The surface covered by the binder is a helical face of the target, where small and greasy side chains form shallow ground between polar and charged neighbours. Much of it is hydrophobic, but exposed backbone and scattered charges mean that grease alone cannot satisfy it. The target is a DUF3232 domain-containing protein from Gemmiger, and the binder is a nanobody. No binding measurement enters this account: the structures and the effects on binding are all computed predictions.

Target sequence: MTNIEKIKQLAGAVDTDLQEEVESVIINAGKYVAAVTTMECAALNLQNRKGEDYRSEVSRTDTARSRVHNAFIDSVNFANKLADSFGTEKIYTGGPERRDYGDFAFAIVKEIYDNRQ

Starting binder sequence: QVQLVESGGGSVQAGGSLRLSCAASGNTSKIYAMGWFRQGPGKEREGVASIILFIGSAYYTDSVKGRFTISQDNAKNTIYLQMNSLKPEDTAMYFCAGKEFTPGNIFSVSSYDYWGRGTQVTVSS

The two are predicted to dock like this:
């Protein structure tokens, strides 16, 4: 099963009031990928132009990326607890590091992209 | 195979507006992001604006922020660049480009897989 299929299976297995919490994993993955892109664009501007305004923008966008990263990690961990409670397969069994969760977010987004018509 | 076809270029006076279009055809489901790049006389090709098609997030180089708007029409596999408050320094060949979900900065020329032939924009003072 793909990552999205596992998430959808869990969303179908949990109580109705928890379905949005489970599906938020997909939304948060998209937000994380966008936040990484935003930070990378700010960093490219600093590389091409020097100034304190660009350094502040890199710092702000990196802070925003980190917050979305945490939200994604929290949503994955909560979904895994729900999977245990409702007897489904865990949605994430990768490594424990923040980078490992980041790779998972990118994998989810790639699946969405690869499955577009 | 992906084809990108730009249109909407032309000549305008400083302060004017133009709207560029880029229609994608072929195996477009692989396209993660699309963007506009430009190359002025004697200059290297540079990123202008990009959009992530699934997420819808738009990104701009600082020189065009507040003046240019990138948008998409998913039903037509088309992106647009609305260019307002044009300046003579915006004069360039504008290229549409498409990027698969691969490593690389969304403004990096080398990270883009598909390229249109370009459309000329000329802004006179």
């Amino acid at each position: 099963m793909t990552n999205i299929e596992k998430i959808k299976q869990l969303a179908g297995a949990v109580d109705t009031d928890l379905q949005e919490e489970v599906e938020s994993v997909i939304i948060n993955a998209g937000k994380y990928v966008a936040a990484v892109t935003t930070m990378e664009c700010a960093a490219l501007n600093l590389q091409n132009r020097k100034g304190e305004d660009y350094r502040s923008e890199v710092s702000r966008t990196d802070t925003a990326r980190s917050r979305v990263h945490n939200a994604f990690i929290d949503s994955v961990n909560f979904a895994n607890k729900l999977a245990d409670s409702f007897g489904t397969e865990k949605i994430y069994t990768g490594g424990p590091e923040r980078r490992d969760y980041g790779d998972f977010a990118f994998a989810i987004v790639k699946e969405i992209y690869d499955n577009r018509q | 195979q992906v084809q990108l076809v730009e249109s909407g270029g032309g000549s305008v006076q400083a302060g004017g507006s133009l709207r560029l279009s880029c229609a994608a055809s072929g195996n477009t489901s692989k396209i993660y992001a699309m963007g506009w790049f430009r190359q002025g006389p004697g200059k290297e090709r540079e990123g202008v604006a990009s959009i992530i098609l699934f997420i819808g997030s738009a990104y701009y180089t600082d020189s065009v922020k507040g003046r240019f708007t990138i948008s998409q029409d998913n039903a037509k596999n088309t992106i647009y660049l609305q260019m307002n408050s044009l300046k003579p320094e915006d004069t360039a060949m504008y290229f549409c480009a498409g990027k698969e979900f691969t490593p690389g900065n969304i403004f990096s020329v080398s990270s883009y897989d598909y390229w249109g032939r370009g459309t000329q924009v000329t802004v006179s003072s």

Residues are numbered sequentially along each chain, not by an antibody scheme. In the starting model, binder Y59 (CDR2) lay against target T37, T38 and C41, while its side chain hydrogen-bonded to the backbone of A34. In CDR3, binder F101 covered target F106, V109 and K110, I106 met T37, F107 lay on C41 and L44, and the N105 side chain hydrogen-bonded to the backbone of E40. Binder Y32 (CDR1) rested on V33 and Y113, I52 (CDR2) touched T37, and D62, in the framework, hydrogen-bonded to Y54. This design was the first current lead.

## K30N/I52V

It was K30N/I52V whose consequences for binding came first: binding was predicted to worsen. In the current lead, binder K30 (CDR1) only grazed target Y113, while I52 (CDR2) packed against T37. The mutant gave no reliable placement, so its new contacts could not be read. Valine is smaller than isoleucine and may have filled the space beside T37 less well, but the two substitutions were not separated. The starting design remained the lead.

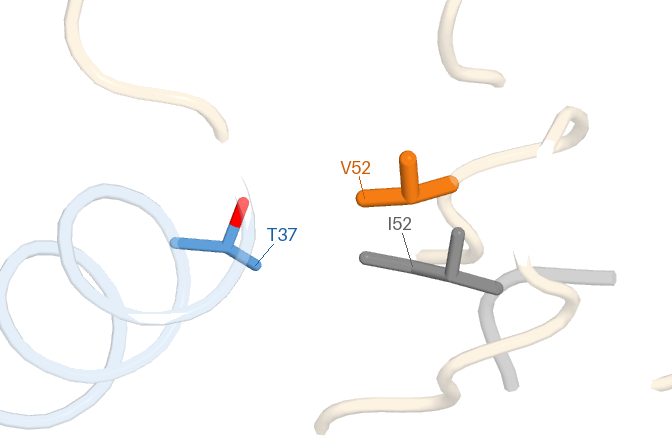
Close-up of I52V beside target T37, with the old side chain in gray, the new one in orange and the target's residues in blue. Only one of the repeated predictions is pictured each time, with dashes for its possible hydrogen bonds; a bond that most other predictions lack is treated as absent in the text.

## K30F

In terms of predicted binding, K30F was a step backward from the current lead. It exchanged the lysine that grazed target Y113 for an aromatic, uncharged side chain, and again the model offered no dependable pose. So slight a contact explains little. Loss of the positive charge, common to both substitutions tried at binder position 30, is one possible factor. The lead was unchanged.

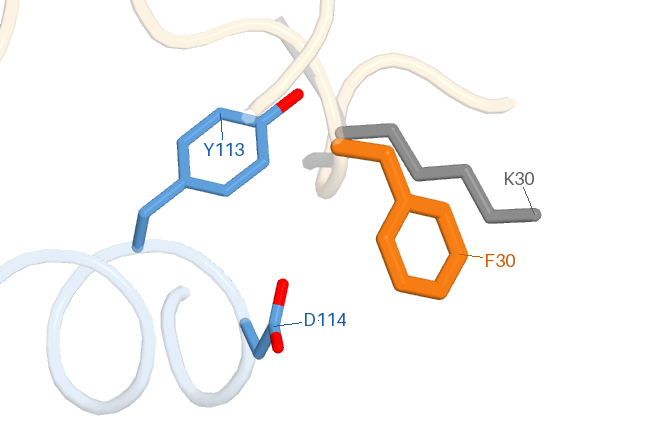
Close-up of K30F, laid onto the earlier design's pose, with target Y113 and D114.

## F54V

When F54V was introduced, the model predicted much tighter binding. Binder F54, in CDR2, had scarcely met target R116; V54 packed on both Y113 and R116. The gain came despite losses elsewhere, since binder F101 gave up its contacts with F106 and V109, and binder D62 came close to the like-charged E57. The smaller side chain probably suited this spot better than the bulky phenylalanine. F54V was carried forward as the new current lead.

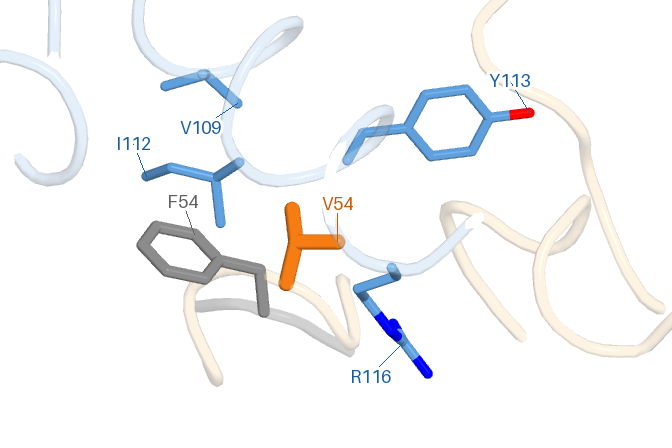
Close-up of F54V with target V109, I112, Y113 and R116.

## S29I

With S29I taken on, the binder's engagement with its target was expected to be severely impaired. Binder S29 (CDR1) had packed on target Q117, the last residue of the chain, and hydrogen-bonded to it through both backbone and side chain. I29 came with no trustworthy pose. An oily side chain was plausibly a poor replacement for a small polar one beside the polar Q117, at least in this version of the binder. The substitution was dropped.

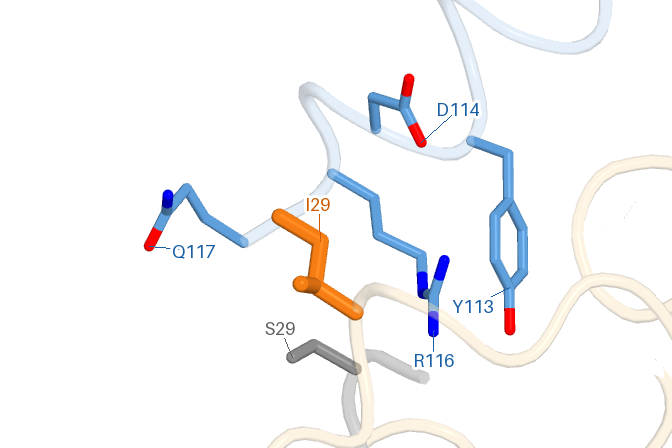
Close-up of S29I with target Y113, D114, R116 and Q117.

## S29T

The S29T mutant bound the target about as well as the current lead, according to the prediction. Binder T29 lost the hydrogen bonds to target Q117 but still packed against it, and added a contact with R116. Threonine keeps serine's hydroxyl and is only slightly larger, which may be why the change was tolerated. The predicted parity also suggests that those hydrogen bonds were not essential. Without a gain, S29 stayed in the lead.

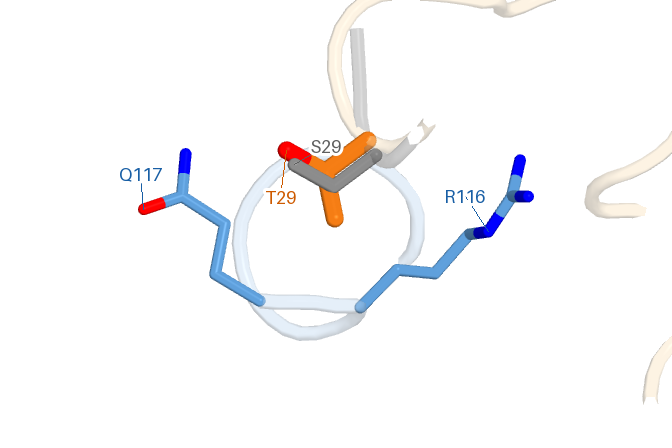
Close-up of S29T with target R116 and Q117.

## Y59R

Once Y59R was introduced, the predicted verdict for binding was a large impairment. Binder Y59 had been central to CDR2, packing on target T37, T38 and C41 while its side chain hydrogen-bonded to the backbone of A34. No confident arrangement emerged for R59. Arginine is long and charged and lacks an aromatic ring, so it was probably a poor substitute on this largely uncharged patch. Y59 was retained.

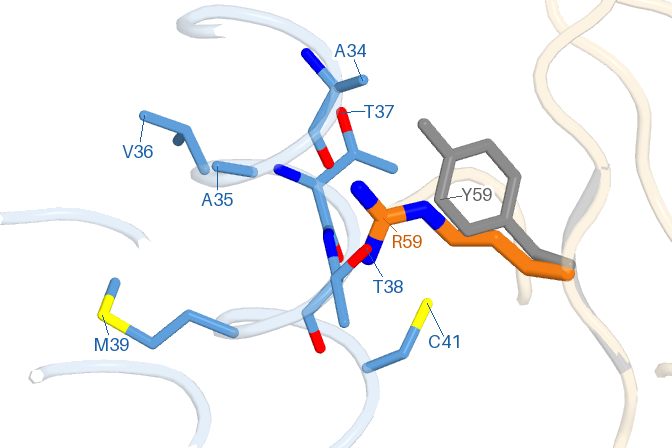
Close-up of Y59R, laid onto the earlier design's pose, with target A34, A35, V36, T37, T38, M39 and C41.

## V54A/F107L

It was V54A/F107L whose effect was examined next: binding was predicted to hold. In CDR2, binder V54 had packed on target Y113 and R116, whereas A54 met I112 and Y113. In CDR3, L107 kept the contact with C41 that F107 had made. Binder S29 lost its packing on Q117, and D62 no longer sat close to the like-charged E57. These small losses and gains may have offset one another. The pair was not carried forward.

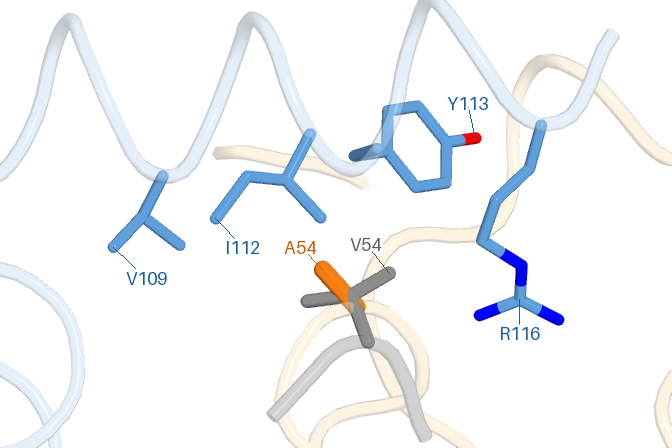
Close-up of V54A with target V109, I112, Y113 and R116.

## V54R

In terms of predicted binding, V54R was a long step backward from the current lead. The valine's contacts with target Y113 and R116 gave way to a model without a credible pose. Arginine is much larger than valine and carries the same charge as the neighbouring R116, so repulsion may have contributed. V54 stayed.

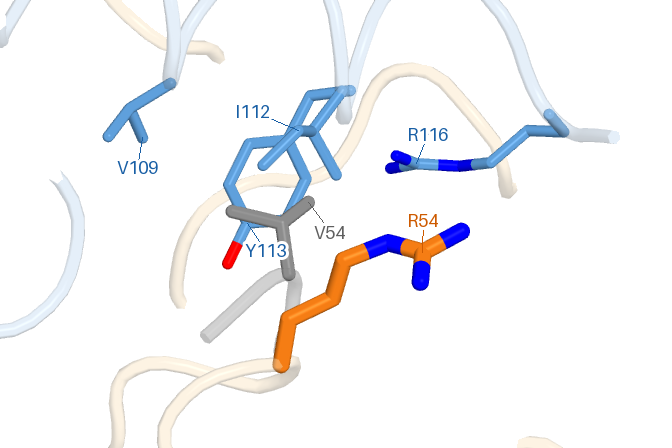
Close-up of V54R with target V109, I112, Y113 and R116.

## I31L/F101I

When I31L/F101I was introduced, the model predicted far looser binding. Binder I31 (CDR1) had only brushed target Y113 and R116, but F101 (CDR3) packed on K110 and Y113. Neither replacement could be placed with confidence. Isoleucine lacks the broad aromatic face of phenylalanine, which may have mattered at position 101, although the paired test cannot assign the loss. The current lead was kept.

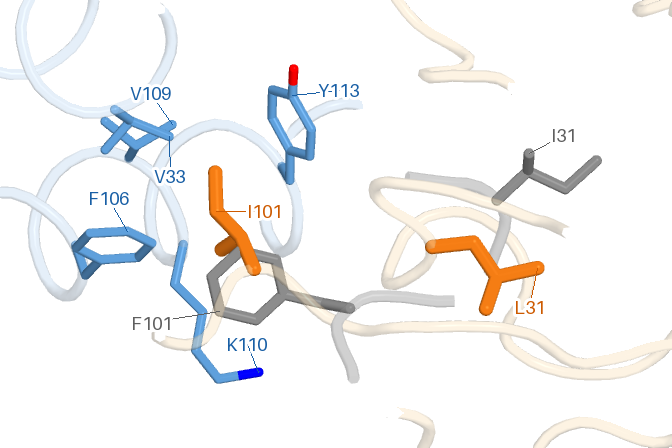
Close-up of I31L/F101I with target V33, F106, V109, K110 and Y113.

## I55L/F107L

With I55L/F107L taken on, the binder's engagement with the target was expected to be enhanced. Binder I55 (CDR2) had packed on target G30, V33, A34 and V109; L55 kept V33 and V109. L107 again held C41. Elsewhere, the backbone of binder I31 gained a hydrogen bond to R116, V54 reached I112, and D62 packed on N45. The benefit may lie in these added contacts, since those at the substituted positions did not grow. The pair entered the current lead, with credit undivided.

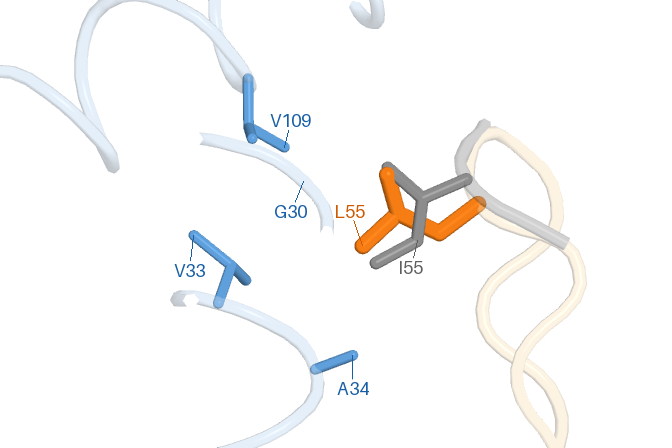
Close-up of I55L with target G30, V33, A34 and V109.

## V54F/E100R

The V54F/E100R mutant was predicted to bind the target worse than the current lead. Binder V54 had packed on target I112, Y113 and R116, while F54 packed on V109 and I112. In CDR3, position 100 merely grazed Y113 before and after. Binder D62 gained a hydrogen bond to Y54, evidently without enough compensation. The larger phenylalanine may again have fitted less well, but a contribution from the charge reversal at position 100 cannot be excluded. Neither substitution was kept.

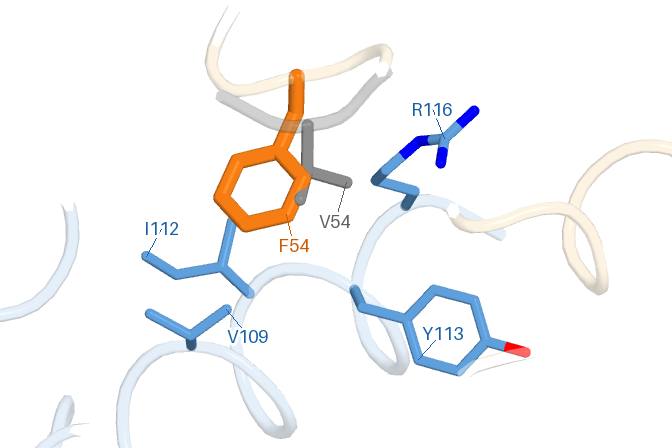
Close-up of V54F with target V109, I112, Y113 and R116.

## S29I/I31F

Once S29I/I31F was introduced, the predicted verdict for binding was improvement. By this stage binder S29 only grazed target Y113 and R116, and I29 made no steady contact. F31 preserved the backbone hydrogen bond to R116. Its neighbour K30 now packed on Y113 and hydrogen-bonded through its side chain to the backbone of D114, and F101 regained V109, while V54 lost I112. S29I alone had fared badly in an earlier lead; here serine had less contact to lose, which may explain the difference, though the role of I31F was not isolated. Both substitutions joined the current lead.

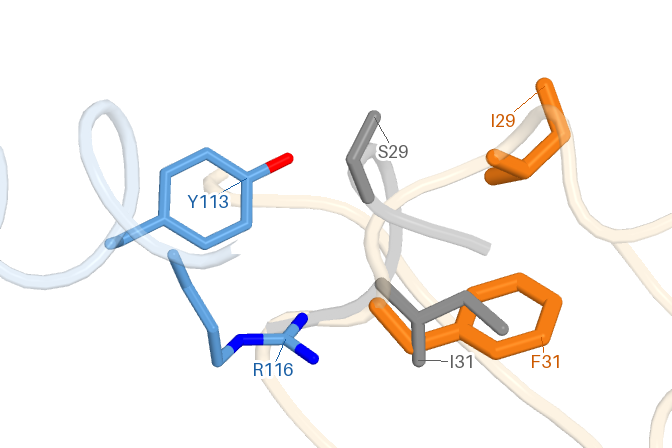
Close-up of S29I/I31F with target Y113 and R116.

## F31L/N105G

It was F31L/N105G whose consequences were considered next: binding was predicted to worsen greatly. Binder L31 kept the backbone hydrogen bond to target R116. In CDR3, however, N105 had packed on L44 and hydrogen-bonded through its side chain to the backbone of E40, and G105 made no steady contact. K30 also lost Y113 and D114, and the Y60 backbone lost its hydrogen bond to N45, while I29 gained packing on Q117. Glycine has no side chain with which to replace asparagine's contacts, a likely part of the loss, but F31L was not tested apart. The lead stood.

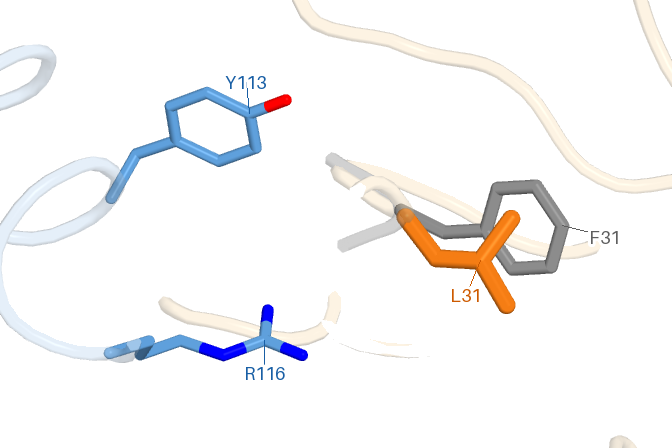
Close-up of F31L with target Y113 and R116.

## S57T

In terms of predicted binding, S57T was neither a gain nor a loss relative to the current lead. Binder S57 (CDR2) had grazed target A34, and T57 packed on it, as its extra methyl group might allow. The backbone of binder L53 gained a hydrogen bond to R116, but the backbones of Y60 and D62 each lost one to N45. This exchange was consistent with an even result. S57 was retained.

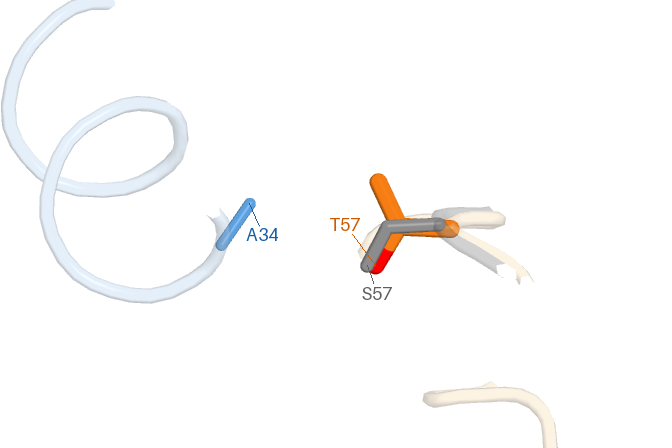
Close-up of S57T with target A34.

## L55V/Y59F

When L55V/Y59F was introduced, the model predicted looser binding. Binder L55 had packed on target G30, V33, A34 and V109, and V55 kept only G30. F59 still covered T37, T38 and C41 and packed on A34, but lost the side-chain hydrogen bond to the A34 backbone. Binder Y60, T61 and D62 also lost hydrogen bonds to N45. Valine's shorter side chain and phenylalanine's missing hydroxyl could each have contributed. Both were left out of the lead.

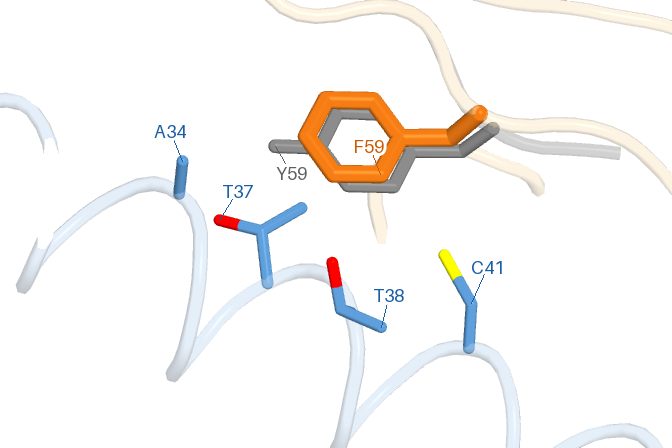
Close-up of Y59F with target A34, T37, T38 and C41.

## Y59K/N105S

With Y59K/N105S taken on, the binder's engagement with the target was expected to be severely impaired. The binder adopted a different pose, in which K59 formed a salt bridge with target E20 in place of tyrosine's contacts with A34, T37, T38 and C41. S105 made no steady contact, so the links from N105 to E40 and L44 were lost too. One salt bridge probably did not repay the loss of both sets of contacts. The pair was rejected.

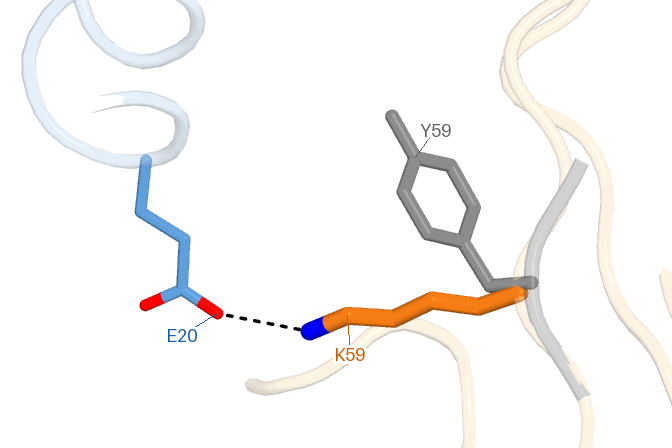
Close-up of Y59K with target E20, the old binder being laid onto the new pose.

## The final design

The best design overall was therefore the lead established by S29I/I31F. It differed from the starting binder by S29I, I31F, F54V, I55L and F107L, and was predicted to bind far better. Its modelled interface was confident.

Final binder sequence: QVQLVESGGGSVQAGGSLRLSCAASGNTIKFYAMGWFRQGPGKEREGVASIILVLGSAYYTDSVKGRFTISQDNAKNTIYLQMNSLKPEDTAMYFCAGKEFTPGNILSVSSYDYWGRGTQVTVSS

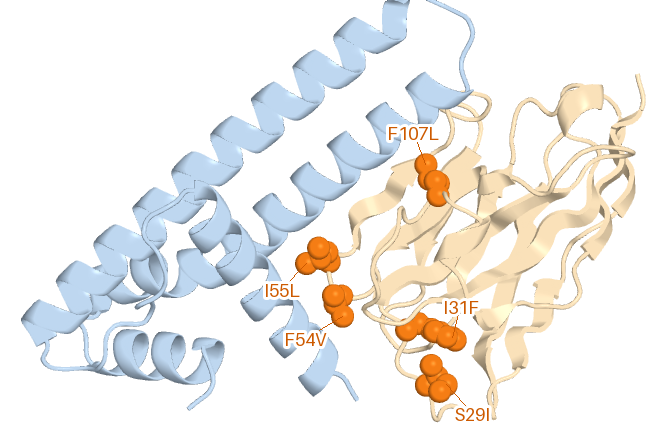
The whole final complex, with the target in pale blue, the binder in pale orange and the side chains that differ from the start as orange spheres.

## What this surface asks of a binder

The predictions favored a tyrosine at binder position 59, set over target T37, T38 and C41 with its hydroxyl free to hydrogen-bond to the A34 backbone. Arginine there was heavily penalized on its own; lysine and phenylalanine also accompanied losses, but in pairs. Beside Y113 and R116, position 54 favored a small, uncharged side chain: valine surpassed phenylalanine, alanine appeared tolerable alongside F107L, and arginine was strongly disfavored.

Position 55 appeared to want an aliphatic side chain long enough to cover V33 and V109, with leucine the best supported, though never tested alone. At position 105, asparagine's link to the E40 backbone looked valuable; glycine and serine both coincided with large losses, each with a second substitution present. Phenylalanine at 101 and isoleucine at 52 were likewise favored only by paired tests. At position 107, leucine and phenylalanine both reached C41.

In CDR1, lysine was favored at position 30, where it could reach Y113 and the D114 backbone. Isoleucine at 29 and phenylalanine at 31 are best treated as a pair, since S29I failed alone in an earlier lead. Above all, the predictions advised against placing arginine at positions 54 or 59, and against giving up polar side chains that reach the target's backbone.